The starting design is a 69-residue minibinder, two helices joined by a loop, set against a DUF5697 family protein from Eubacteriales.

Target: MSFASKYRGKELTVMVKLLSVFGVVEVRQMRELFSHLDTKKYGKIMTLLHREGMVYTTPDAKYLASNRMSAAKVDISSSVSCFWALISIKDSIQDFCAGEMPALLTVSATGFDYDLIPVSEKALSLINDTCFDLPDGVRRLLVMRSINDAVKIERRMKNDFVIVVGEDGVTGSYEL

Starting binder: RRRRRRRRRERRRRRSEELEQIIEPIYDFLQDNDDFLDGGDVDDDDVEKLRRYLRELKRLVEEEAREAR

A model of the two together, with the target as the first chain:
């Protein structure tokens, strides 16, 4: 079932949930995720969310934030990269929830849970932690800016996947 | 480590049930007032209910995000 069909009528609540989890995303990313909404309906939802204090737009109009202080608290590069990864797999998603560190989000798809994990300096110690075990049926979806960053993944786990993200979205995906 | 992940899974499940109790009324409101986002008239009491559910939604999803971290 496509993302559009699965969340029809629930787009407002999904926007709020995702923005709270990611903290900060690009304005164009949220628009792209909900590209099935026409401009008028998307605009009305955004107007409602801004009026009710559920969403903030940064002064440069580049970012949506869950609160005024999110840009200072959030690793924006990691959030933006992982949101591009989410957009790329949106039609495979059955459900999602906030991720457990190092994951930003956990998505259910094709009978498995995928931990959406930014490959950042902050996350690498947890990514490489040899004392960490995933439950059966959980896989890692490792999000990075260059395939060359894959060398930083010193501990490999069964069915690790990589998504490489450029400035305008996903540029490649690989199984490790 | 395993006990922490099991406790987090149990909290996640409970949180998901709480979120569904908030999401369902919002969905029902938008279904029942399908022209609201297009400028249709809606009773002031119903709009106030929607605002309360939106605030509760935000509170719960922010709490979930903090607990996951």

The binder's first helix lays arginines near target Cys97 and Glu100, and isoleucines on target Thr13. Its loop meets target Lys44 and Leu48, and its second helix runs past target Glu52, Met54, Val16 and Ala98. All structures and outcomes here are computed predictions about the interface, not measurements. Each mutant is compared with the reference, the best design so far.

Q: Binder Leu37 rests on target Lys44 and Leu48, and binder Glu64 on target Ala98. How do L37E and E64V affect binding?

A: Predicted binding drops sharply. No reliable pose emerges, so neither mutation can be singled out.

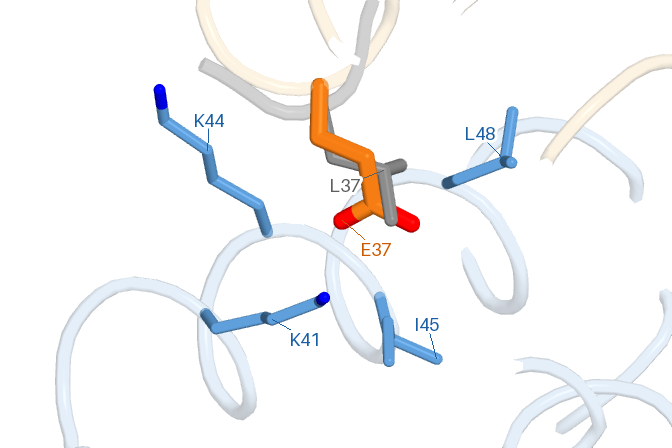
L37E overlaid on the earlier pose, with the old side chain gray, the new one orange, and target residues, including Lys44 and Leu48, blue. In every panel, a dashed line is a polar contact in that particular model; the text goes by what most predictions agree on, which may be fewer bonds.

Q: Binder Lys58 touches target Met54 and hydrogen-bonds to the target backbone at Gly53 and Ser66, while binder Ala65 grazes target Ser20, Val21 and Ala98. Are K58R and A65L bad news?

A: No, the prediction is neutral, and the reference stays. Arginine loses the Ser66 bond while leucine settles against Ser20 and Val21, so a loss and a gain may cancel.

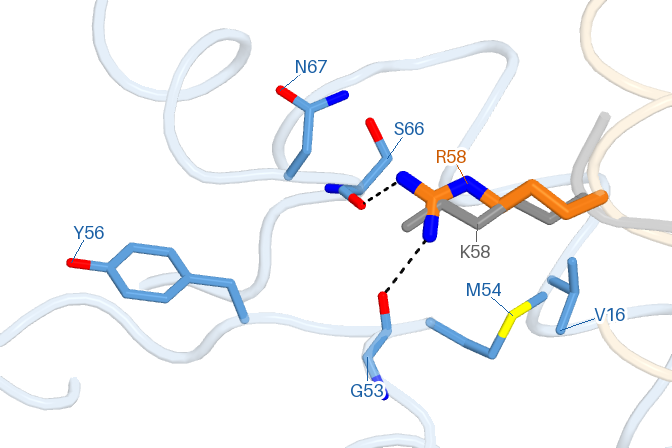
K58R beside target Gly53, Met54 and Ser66.

Q: Binder Leu54 lies against target Glu52 and Met54, and binder Glu64 against target Ala98. Does L54F with E64A match, exceed or fall short of the reference?

A: It falls far short in predicted binding, without a trustworthy pose. The ring may be too bulky, or the loss of Glu64, shared with the first mutant, may matter.

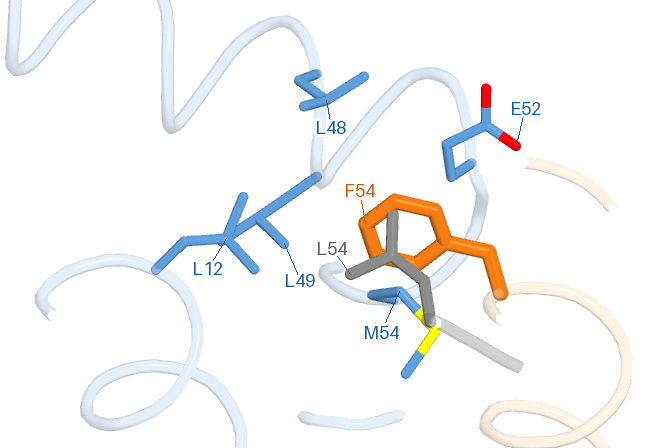
L54F near target Leu48, Glu52 and Met54.

Q: Binder Tyr27 touches target Gly9, and binder Lys49 has no lasting partner on the target. What do Y27H and K49R do?

A: Predicted binding is essentially unaffected, and neither is kept. Histidine touches target Lys10 and hydrogen-bonds to target Thr13, apparently an even trade, while the arginine stays unengaged.

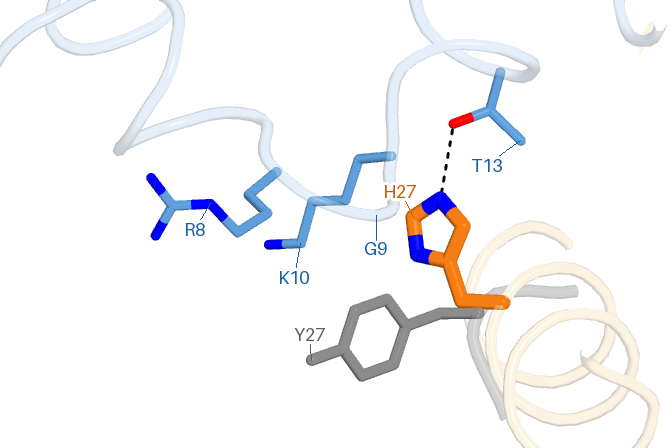
Y27H beside target Gly9, Lys10 and Thr13.

Q: Binder Asp38, in the loop, forms a salt bridge with target Lys44. Does D38F hurt?

A: Yes, predicted binding suffers, and the pose becomes uncertain. Phenylalanine cannot form that bridge, which suggests the negative charge helps position the loop.

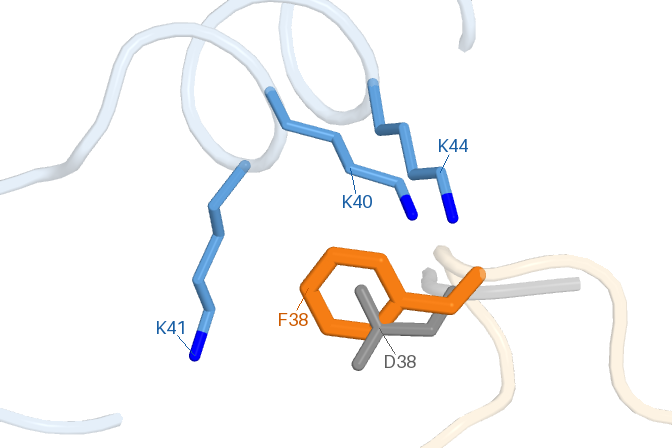
D38F overlaid on the earlier pose, near target Lys40, Lys41 and Lys44.

Q: Binder Ser16 makes no consistent target contact, and binder Ala65 only brushes target Ser20, Val21 and Ala98. How does S16N with A65L compare with the reference?

A: It exceeds it in predicted binding and becomes the new reference. Leucine rests on Val21, asparagine skims target Lys17 and Asp95, and first-helix arginines gain salt bridges to target Glu100, Asp113 and Asp115. Added packing and charge pairing may both help, but neither mutation is tested alone.

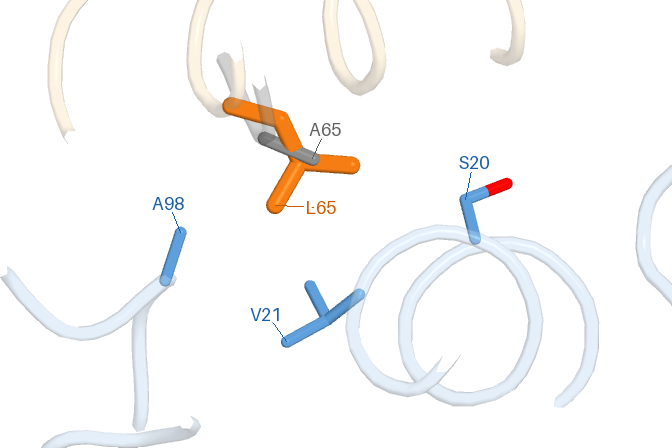
A65L beside target Ser20, Val21 and Ala98.

Q: Binder Arg11 now pairs with target Glu100, and binder Leu37 touches target Lys44 and Ile45. What is the impact of R11M and L37Q?

A: Predicted binding decreases. Methionine gives up the salt bridge, glutamine keeps only Lys44, and the pose shifts, breaking bridges to target Asp113 and Asp115. Lost charge, a more polar loop or both could be responsible.

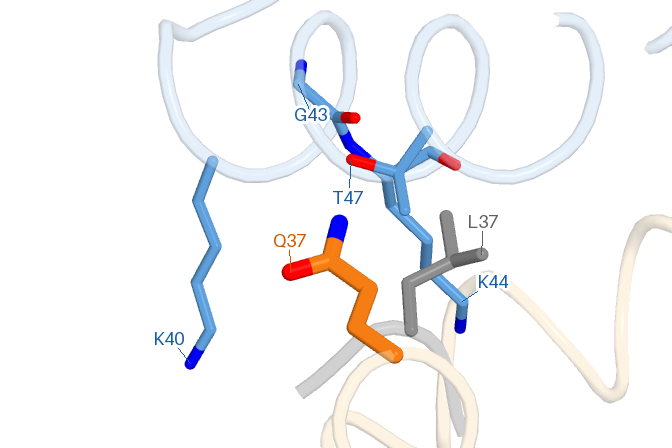
L37Q near target Lys44 and Thr47, with the old binder overlaid on the new pose.

Q: Binder Val47, in the second helix, has no regular contact with the target. Is V47M harmful?

A: No, computed binding is about the same, and the reference stands. Methionine just reaches target Leu48, Arg51 and Glu52, probably too lightly to matter.

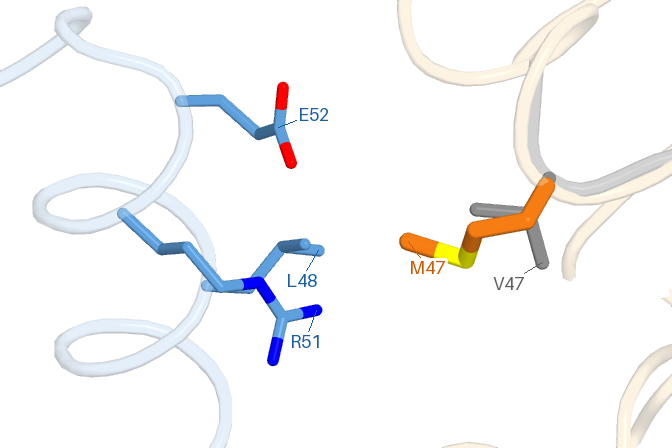
V47M near target Leu48, Arg51 and Glu52.

Q: Binder Arg1 is unengaged, while binder Arg12 touches target Cys97 and pairs with target Asp113. Does R1Y with R12W retain, beat or trail the reference's binding?

A: It retains it in the prediction and is not adopted. In a shifted pose, tyrosine hydrogen-bonds to target Glu100 and tryptophan to the backbone of target Phe96, perhaps offsetting the salt bridges that disappear.

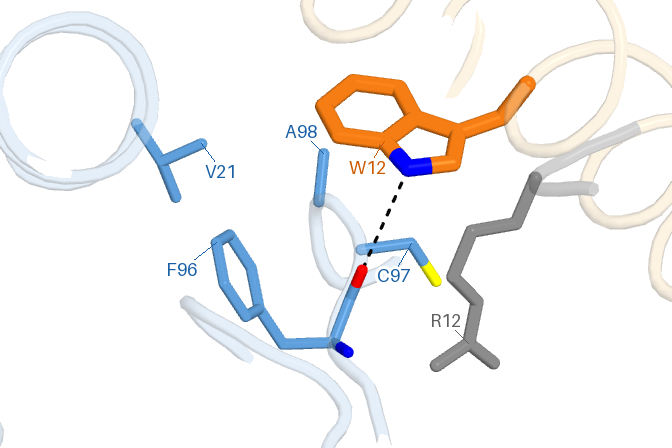
R12W near target Phe96 and Cys97, with the old binder overlaid on the new pose.

Q: Binder Arg55 grazes target Met54, and binder Ala68 sits against target Glu100. How does binding respond to R55Y and A68E?

A: Predicted binding falls steeply, leaving no dependable pose. Repulsion between the new glutamate and Glu100 is conceivable, but this pair cannot separate it from the tyrosine's effect.

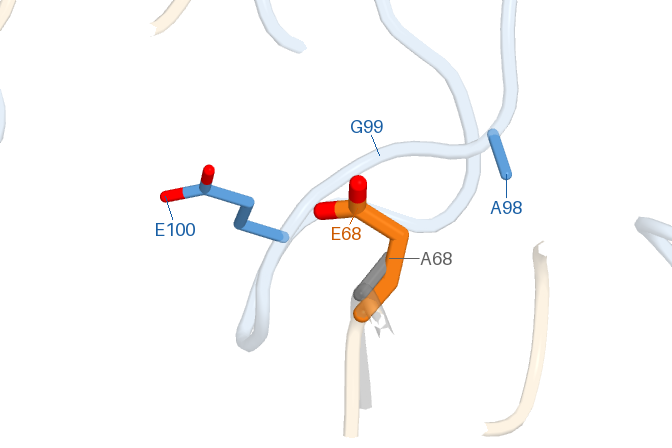
A68E near target Ala98, Gly99 and Glu100.

Q: Binder Leu50, in the second helix, only just reaches target Leu48. Is L50F bad news?

A: No, very good news: predicted binding rises greatly, and this mutant becomes the reference. Phenylalanine presses against Leu48, and binder Leu65 gains contact with target Ala98. The larger ring probably fills a gap and buries hydrophobic surface that leucine leaves exposed.

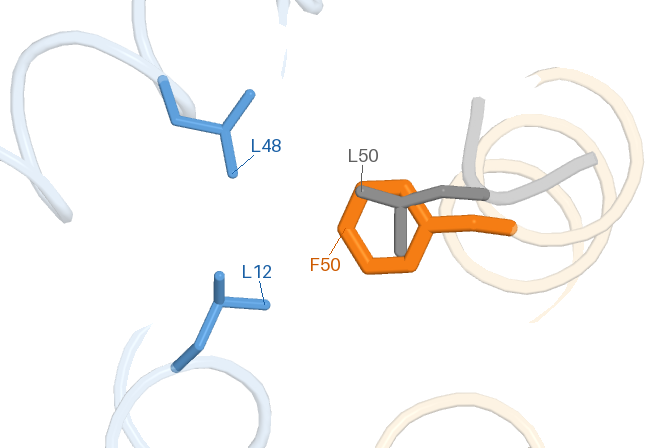
L50F beside target Leu12 and Leu48.

Q: Binder Leu37 touches target Lys44, Ile45 and Leu48. Binder Lys58 lies on target Met54 and hydrogen-bonds to target Gly53, Ser66 and Asn67. Where does L37V with K58R stand against the reference?

A: Far below it in predicted binding. Valine trades Ile45 for target Thr47 and gains a backbone hydrogen bond to target Arg51, while arginine loses the Ser66 and Asn67 bonds. The shorter valine may reseat the loop, and arginine's broad tip may fit lysine's site poorly, although the earlier pair containing K58R is neutral.

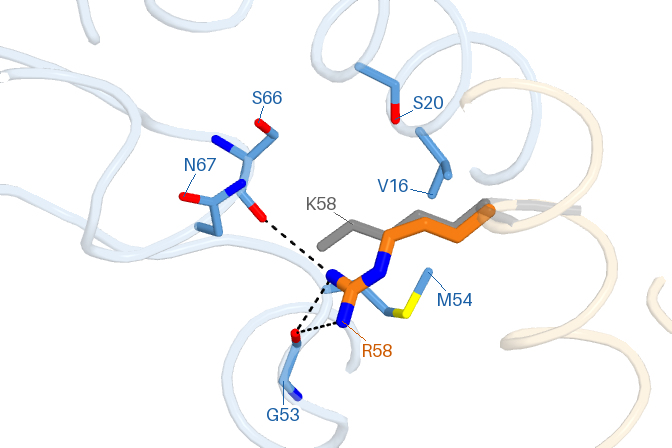
K58R among target Gly53, Met54, Ser66 and Asn67.

Q: Neither Arg2 nor Glu24 of the binder steadily touches the target. What effect do R2S and E24Q have?

A: Modelled binding hardly moves, and neither is kept. Both new side chains also stay free of the target, which likely explains the tolerance, though binder Arg8 loses its bridge to target Glu100.

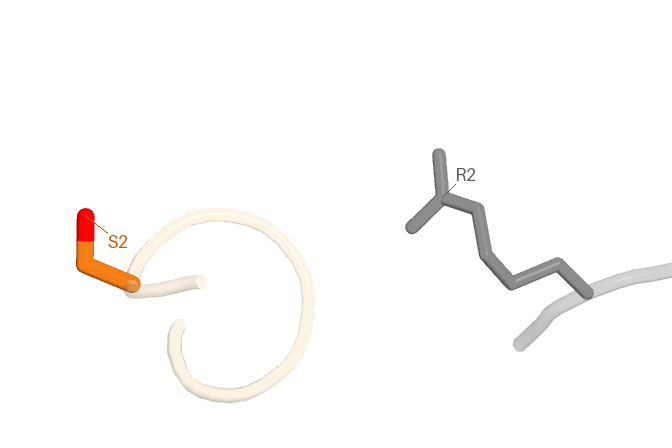
R2S with the old binder overlaid on the new pose and no target residue close enough to draw.

Q: Binder Ala68 still sits against target Glu100. Does A68E alone do damage?

A: No, the prediction is neutral, and the reference holds. Glutamate lies against Glu100 despite their like charges. This points to R55Y, or the combination, for the earlier drop, with the caution that the reference has since changed.

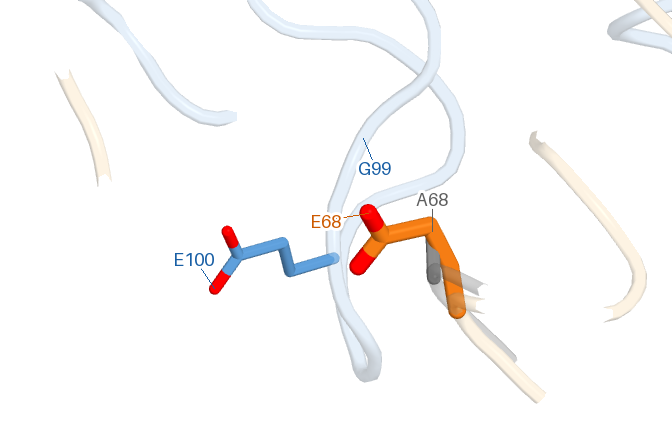
A68E beside target Gly99 and Glu100.

Q: Binder Arg13, in the first helix, has no stable target contact. Does R13F equal, surpass or lag the reference?

A: It surpasses it in predicted binding and is carried forward. The ring nestles among target Asp95, Phe96, Cys97, Thr106, Ser108 and Asp113. A flat, rigid side chain plausibly covers these strands better than a flexible, strongly hydrated arginine.

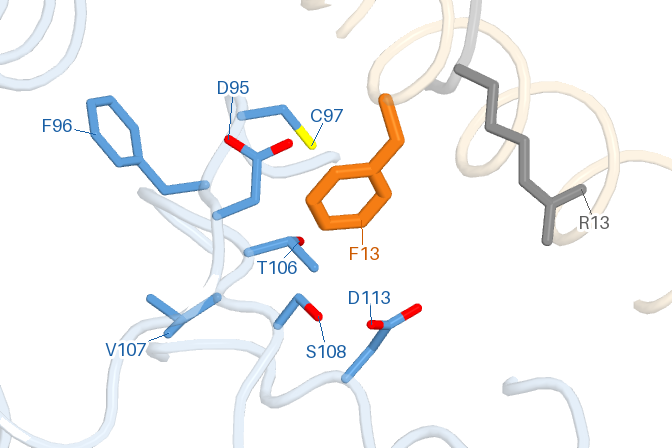
R13F with target Asp95, Phe96, Cys97, Thr106, Ser108 and Asp113.

Q: Binder Arg9 leans on target Asp113 and Val138, and binder Leu37 on target Lys44 and Leu48. What follows from R9N and L37D?

A: Predicted binding decreases greatly. Asparagine hydrogen-bonds to Asp113 and aspartate forms a salt bridge with target Arg51, but the old packing at both positions is gone. The polar contacts seem not to repay that loss, though the blame cannot be divided.

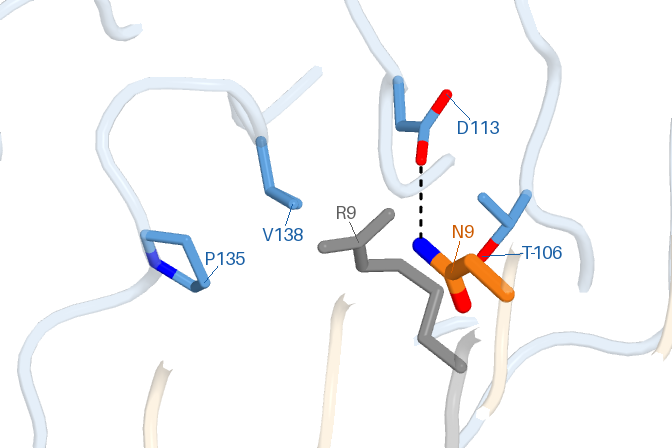
R9N near target Asp113, Pro135 and Val138.

The best design overall carries S16N, A65L, L50F and R13F. It is predicted to bind far better than the start, with a confidently modelled interface.

Final binder: RRRRRRRRRERRFRRNEELEQIIEPIYDFLQDNDDFLDGGDVDDDDVEKFRRYLRELKRLVEEELREAR

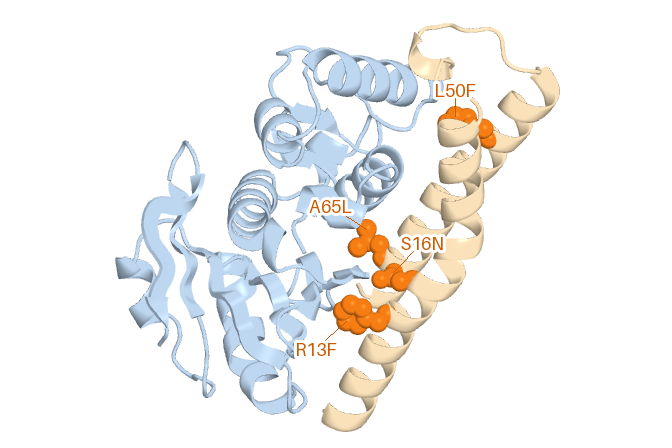
The final complex, with the target pale blue, the binder pale orange and the side chains that differ from the start as orange spheres.

Against this target, the predictions most clearly favor phenylalanine at binder position 50, against target Leu48, and at position 13, on the strands around target Cys97. As a pair, they also favor binder Asn16, which ends up hydrogen-bonded to target Asp95 and Phe96, and binder Leu65, on target Val21. The modelled interface further rests on first-helix arginines near target Glu100 and Asp113, and on nonpolar binder Ile23, Ile26, Leu57 and Val61 along the target helix bearing Thr13, though those four go untested.

The predictions favor keeping binder Asp38 opposite target Lys44 and, less certainly, leucines at 37 and 54, lysine at 58, arginine at 55 and glutamate at 64. They argue against swapping the loop's salt bridge for a ring, and against making position 37 shorter, polar or acidic: every mutant altered there fares worse, although each also carries a second mutation.